The target is a phage protein from Lactobacillus johnsonii.

Target sequence: MTEQQKQVLTAIAGFMLSAAYKIDQIETENEEEKSDGVGMIVSGVTQLVERFGLDEDEMTAKAGIAIMLDTVFDNFDTEASNFMDKLRKNLKGEN

Starting binder sequence: MSLALDFVIGTLKYIEFQIKYYEKKLKESGDGDKEKIKKIISDLEEIKKEFEKMKKVLEELEQ

Here is the predicted structure of the unmutated complex.
């Protein structure tokens, strides 16, 4: 895999994370189905990182940029951090 | 490479199911809720377009 291909995959994984964040923000009465869908996306991101040796710090930075661009004037950095903590707990299998 | 394509396709399917869910909810909602639900559908459609672009990029990389 070339460095350019690796950079493209890192960006794709970052956008998948930003999509999971945006979906998690949707107010719904079926939180379990939303949690399952978000978990599916996050699991896919984790497998991409492990399979291709992606730089997690760079991926997370790209996801944060994508999230901030959608919330440009709201400055929800705390919300993005809380979401990342929630993802980390789900990846470890902690309830 | 095909692993990444599989995840992008799976994510597109999930987004399409969510759009269908909110389209049904839009038909059932009262006027006060329609603006919120339309916003959700619009946001999901934008995410879908981005993943369709990613799908095309991944398909080209496999060639």
């Amino acid at each position: 895999m070339t460095e350019q291909q690796k950079q493209v995959l890192t960006a794709i994984a970052g956008f998948m994370l930003s999509a999971a964040y945006k979906i998690d923000q949707i107010e719904t009465e079926n939180e379990e189905e939303k949690s399952d869908g978000v978990g599916m996306i996050v699991s896919g991101v984790t497998q991409l990182v492990e399979r291709f040796g992606l730089d997690e710090d760079e991926m997370t930075a790209k996801a944060g940029i994508a999230i901030m661009l959608d919330t440009v004037f709201d400055n929800f950095d705390t919300e993005a951090s809380n979401f990342m903590d929630k993802l980390r707990k789900n990846l470890k299998g902690e309830n | 490479m095909s692993l990444a394509l599989d995840f992008v396709i799976g994510t597109l399917k999930y987004i399409e199911f969510q759009i269908k869910y909110y389209e049904k909810k839009l038909k059932e909602s009262g006027d006060g809720d329609k603006e919120k639900i339309k916003k959700i559908i619009s946001d999901l459609e934008e995410i879908k377009k981005e993943f369709e672009k990613m799908k095309k990029v991944l398909e080209e990389l496999e060639q």

All structures and binding changes described here are computational predictions, not experimental observations.

The first mutant of the starting binder is F7I/D43T. Binder F7 lies against target G44, Q47 and L48, while D43 has no lasting contact. Predicted engagement of the target intensifies, and this mutant becomes the baseline. I7 keeps those partners and adds target M16, whereas T43 remains unengaged. The branched side chain may fit this largely nonpolar patch better, although neither mutation is tested alone.

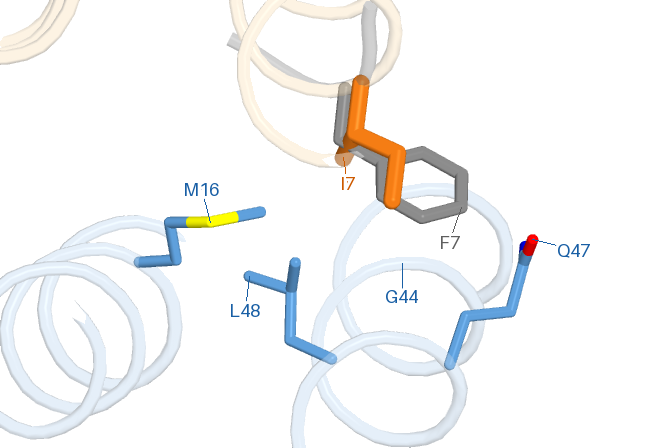
F7I beside target M16, G44, Q47 and L48, with the old side chain gray, the new one orange and target residues blue. In every panel, a dashed line is a polar contact in that particular model; some don't hold up in repeat predictions, and the text doesn't count them.

In G10W/K36R/V57L, the original G10 grazes target M40, K36 forms a salt bridge with target E27, and V57 brushes target V8 and I12. Modelled binding trails that of the baseline by a wide margin. No reliable bound arrangement emerges; possibly tryptophan cannot fit where glycine sat.

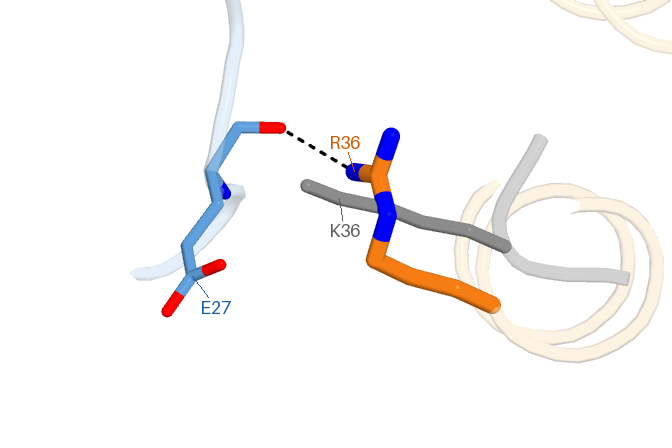
K36R beside target E27.

L44A/E50A removes a leucine resting on target I26 and a glutamate near the like-charged target D70. Carrying both mutations, the binder is predicted to attach far less firmly. Its placement becomes uncertain. Losing the leucine's hydrophobic surface plausibly outweighs any relief from charge repulsion.

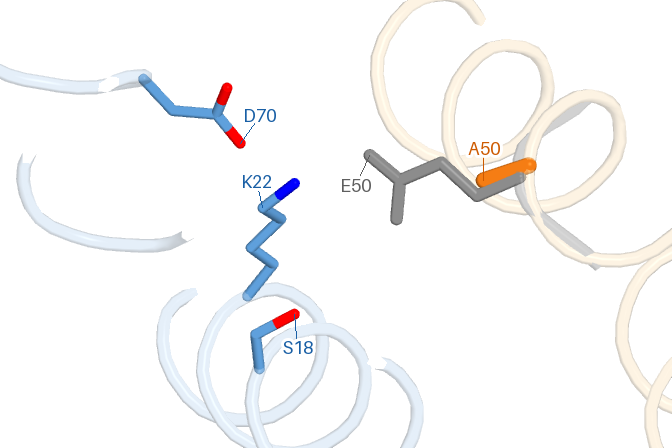
E50A laid onto the baseline pose, with target S18, K22 and D70.

L3F/L58F enlarges two leucines, which touch target R51 and I12 respectively. With these in place, the binder appears in the model to underperform the baseline severely. F3 adds target Q47 and F52, and F58 adds target M1, V8 and L9, but binder Y22, K36 and F51 lose contacts with target T28, E27 and A19. Rings near the chain ends may shift the whole binder.

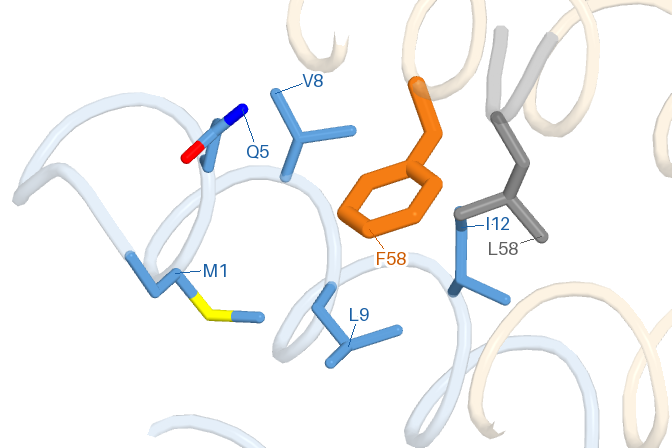
L58F among target M1, Q5, V8, L9 and I12.

Y14W/M54I replaces a tyrosine lying on target G37 and M40 and a methionine against target I12 and F15. The binder shows a computed loss in affinity. W14 adds target I23 and a hydrogen bond to target E33, and I54 retains methionine's partners, while binder E46 approaches the like-charged target D70. That repulsion, or the stiffer isoleucine, may be responsible.

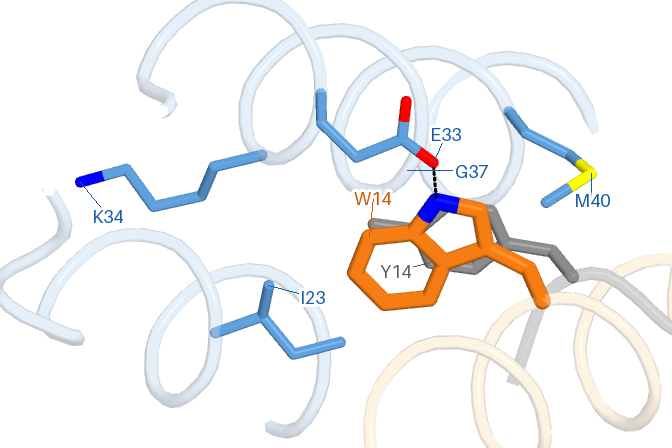
Y14W with target I23, E33, G37 and M40.

In I7S/Q18K/M54V, the original I7 contacts the patch around target M16 and L48, Q18 hydrogen-bonds to target E33, and M54 meets target I12 and F15. The combination is expected to weaken binding greatly. The model finds no dependable pose, perhaps because both helices give up nonpolar surface.

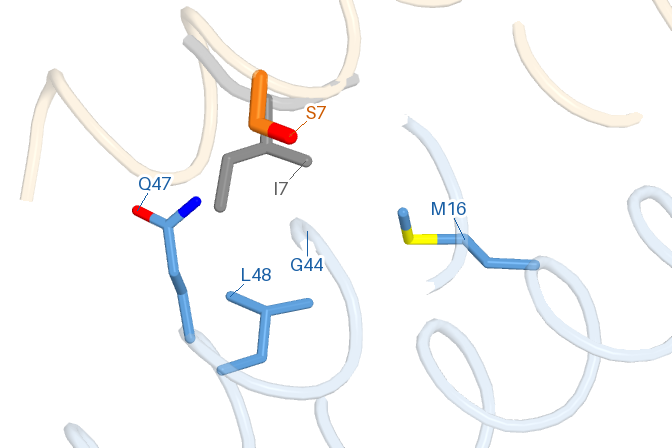
I7S laid onto the baseline pose, with target M16, G44, Q47 and L48.

Y14W/Q18N/E50V alters the tyrosine on target G37 and M40, the glutamine bonded to target E33, and the glutamate near target D70. Predicted engagement intensifies, and all three mutations enter the baseline. W14 gains packing against target I23 and E33, and both W14 and N18 hydrogen-bond to that glutamate. V50 settles against target F76, D77 and A80, probably exchanging repulsion for useful packing. The presence of Y14W here suggests that M54I was the earlier liability.

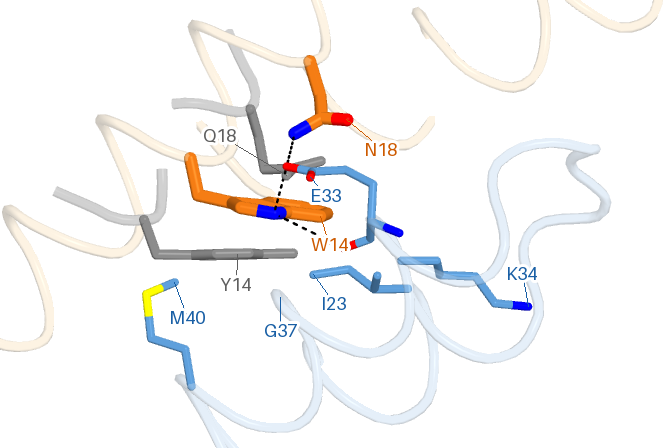
Y14W and Q18N with target I23, E33, K34, G37 and M40.

A4V/K56E changes two lightly engaged residues: A4 skims target L9 and L48, and K56 skims target R88. Computed binding trails that of the new baseline. V4 presses against target L9, L48 and F52, and E56 pairs with target R88, yet binder L3, V57 and L61 lose target Q47, I12 and Q5 respectively. Extra bulk at position 4 may pry this end away.

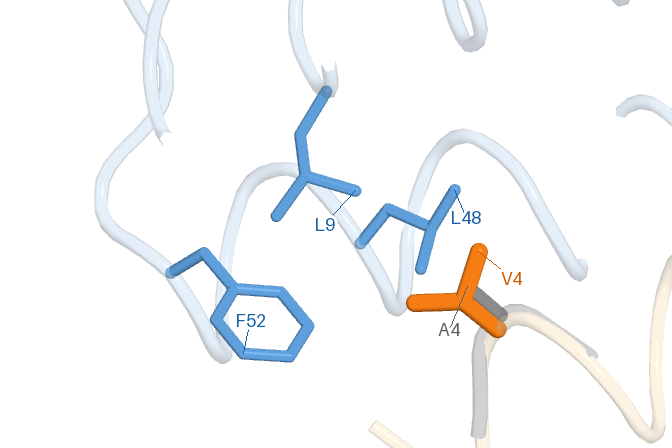
A4V beside target L9, L48 and F52.

In F17W/I47F, the original F17 just reaches target E33, and I47 rests on target K22 and I23. Carrying the pair, the binder is predicted to attach much less firmly. W17 lies against target E33 and F47 adds target A19, but binder I7, T43 and L44 lose target M16, K22 and I26. A ring at the central position 47 may wedge the surfaces apart.

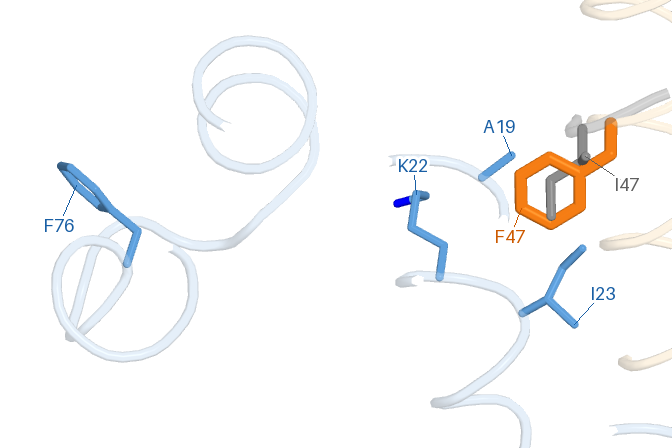
I47F with target A19, K22, I23 and F76.

V50I/F51R/K53P changes the binder's second helix. V50 contacts target F76, D77 and A80; F51 covers target M16 and A19; K53 lies along target S81 and M84 and pairs with D85. In the model, this mutant falls far short of the baseline. It cannot be placed with confidence. Proline probably disrupts the helix, and arginine brings charge to a nonpolar patch.

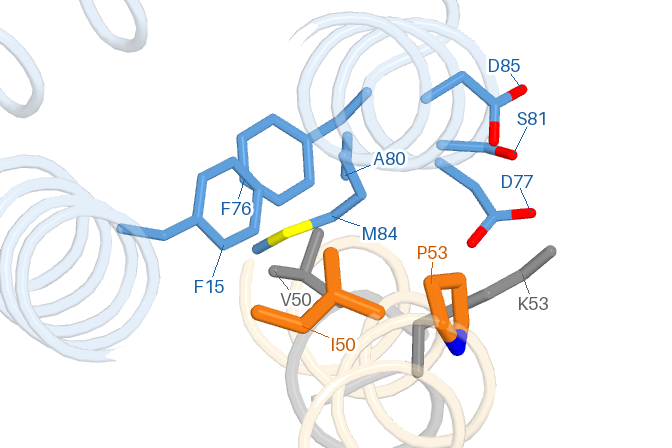
V50I and K53P with target F76, D77, A80, S81, M84 and D85.

G10M/W14Q/L61F replaces the glycine near target M40, the tryptophan spanning target I23, E33, G37 and M40, and a leucine touching target Q5 and L91. The binder shows a large predicted loss in affinity. No clear binding mode remains. Removing the broad indole ring may contribute, as may crowding at position 10.

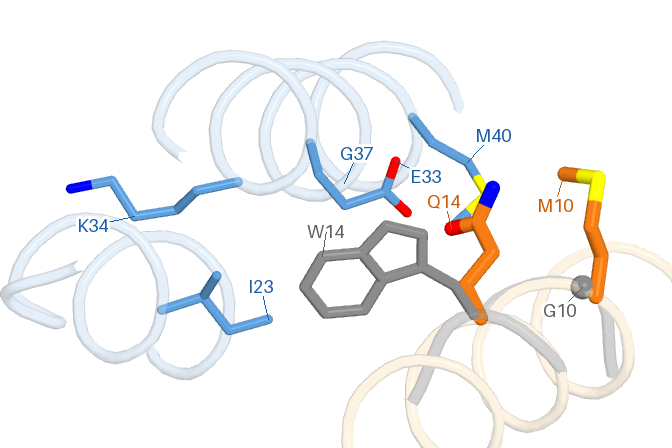
W14Q and G10M laid onto the baseline pose, with target I23, E33, G37 and M40.

In A4Y/T11Y, the original A4 lightly touches target L9 and L48, and T11 sits against target I41. The pair is expected to weaken binding. Y4 reaches target I12, M16 and F52, Y11 reaches target I23 and M40, and they hydrogen-bond to the target backbone at L9 and G37 respectively. These gains do not explain the result, though binder L61 again loses target Q5, consistent with crowding at position 4.

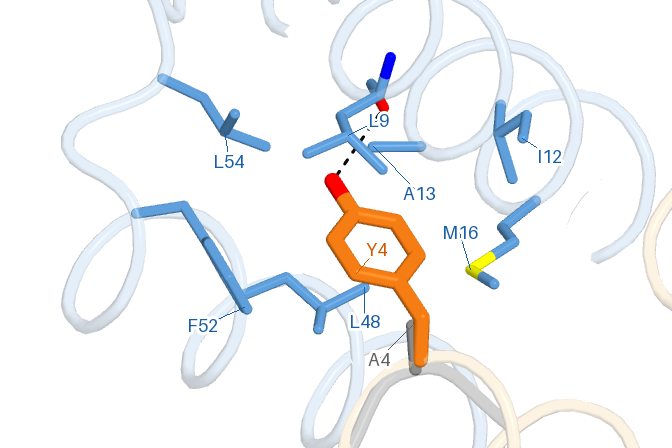
A4Y among target L9, I12, M16, L48 and F52.

L3H/I7V/Y21Q alters the leucine on target Q47, L48 and R51, the isoleucine on target M16, G44 and L48, and a tyrosine grazing target N30. Modelled engagement wanes sharply. H3 hydrogen-bonds to target Q47, but neither H3 nor V7 holds target L48, and Q21 has no stable partner. A polar bond seems poor compensation for uncovering that leucine.

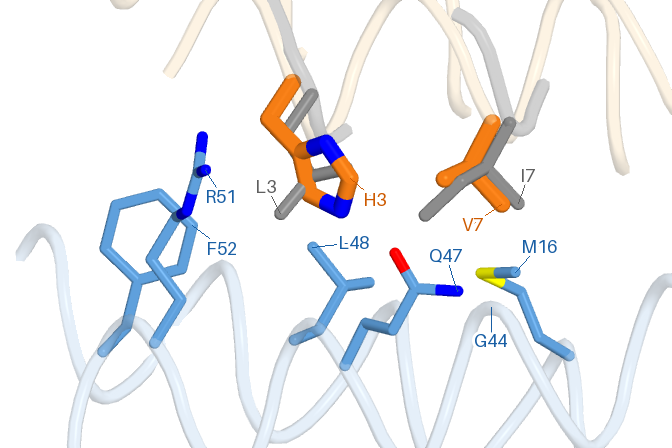
L3H and I7V with target M16, G44, Q47, L48 and R51.

T11S/F17K replaces the threonine against target I41 and the phenylalanine brushing target E33. Predicted binding resembles that of the baseline, which is retained. S11 only skims target M16, M40 and I41, while K17 forms a salt bridge with target E33. The bridge may offset lost packing, or both changes may matter little.

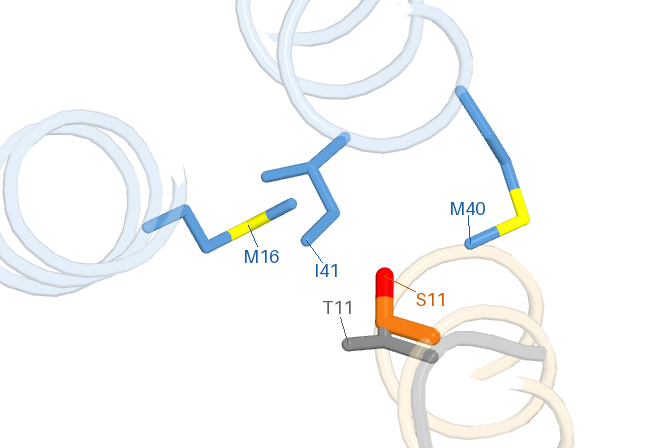
T11S beside target M16, M40 and I41.

In I7V/K36Q/M54E, the original I7 meets target M16, G44 and L48, K36 leans on target E27, and M54 nestles among target I12, F15, M16 and M84. With these mutations, the binder is predicted to attach far less firmly. No trustworthy complex results, and the cost of burying glutamate among hydrophobic side chains is a likely cause.

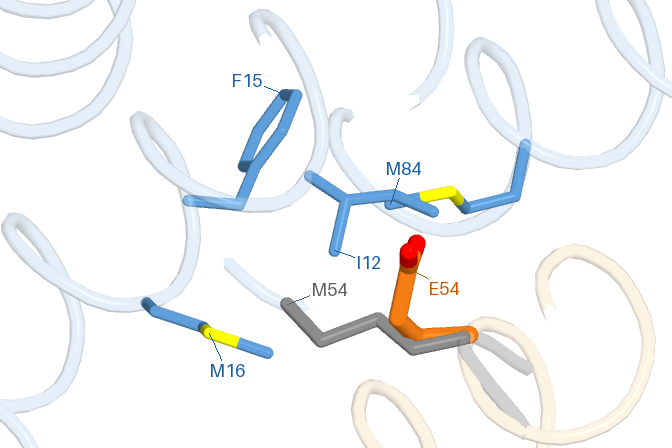
M54E laid onto the baseline pose, with target I12, F15, M16 and M84.

F51T/K56Q/L61V changes the phenylalanine over target M16 and A19, the lysine near target R88, and the leucine touching target Q5 and L91. The modelled binder appears to underperform the baseline. T51 and Q56 make no lasting contacts, V61 keeps only target L91, and binder K53 loses its salt bridge to target D85. The shorter side chains at 51 and 61 probably leave packing gaps.

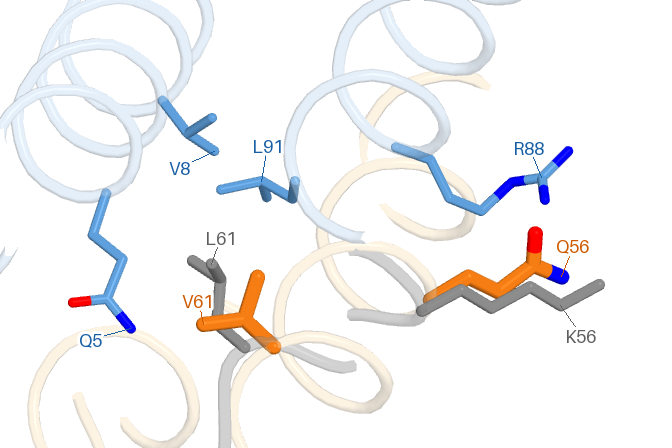
L61V and K56Q with target Q5, V8, R88 and L91.

The best design overall carries F7I/Y14W/Q18N/D43T/E50V and is predicted to bind far better than the starting binder.

Final binder sequence: MSLALDIVIGTLKWIEFNIKYYEKKLKESGDGDKEKIKKIISTLEEIKKVFEKMKKVLEELEQ

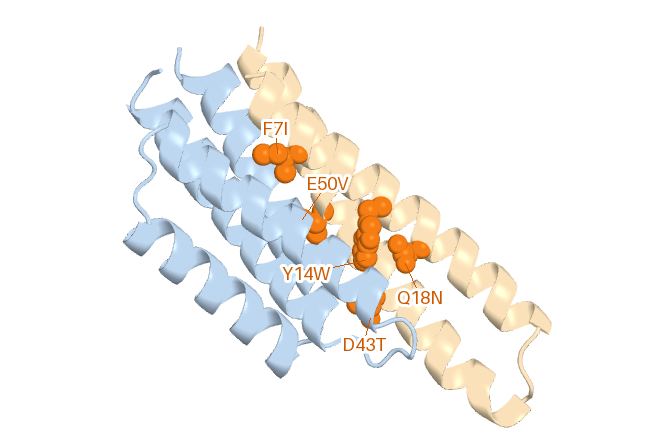
The final complex, with the target pale blue, the binder pale orange and side chains that differ from the start as orange spheres.

For this target, the predictions favor two helices with a closely fitted hydrophobic face, although individual preferences are inferred from combined mutations. On the binder's first helix, aliphatic L3 and I7 cover target L48, while aromatic W14 lies over target G37 and M40 and joins polar N18 in hydrogen-bonding to target E33. On the second, the favored side chains are aliphatic at 44 and 47, small and nonpolar at 50, aromatic at 51, and flexible and hydrophobic at 54, with leucines at 58 and 61. Binder E46, K53 and E60 add salt bridges to target K22, D85 and R88.

The predictions disfavor mutants that put charge at 51 or 54, place proline within a helix, or shrink the main hydrophobic contacts. They also disfavor those adding bulk at 4 or 10, or phenylalanine at 3, 47 or 58, since new local contacts can come at the expense of fit elsewhere.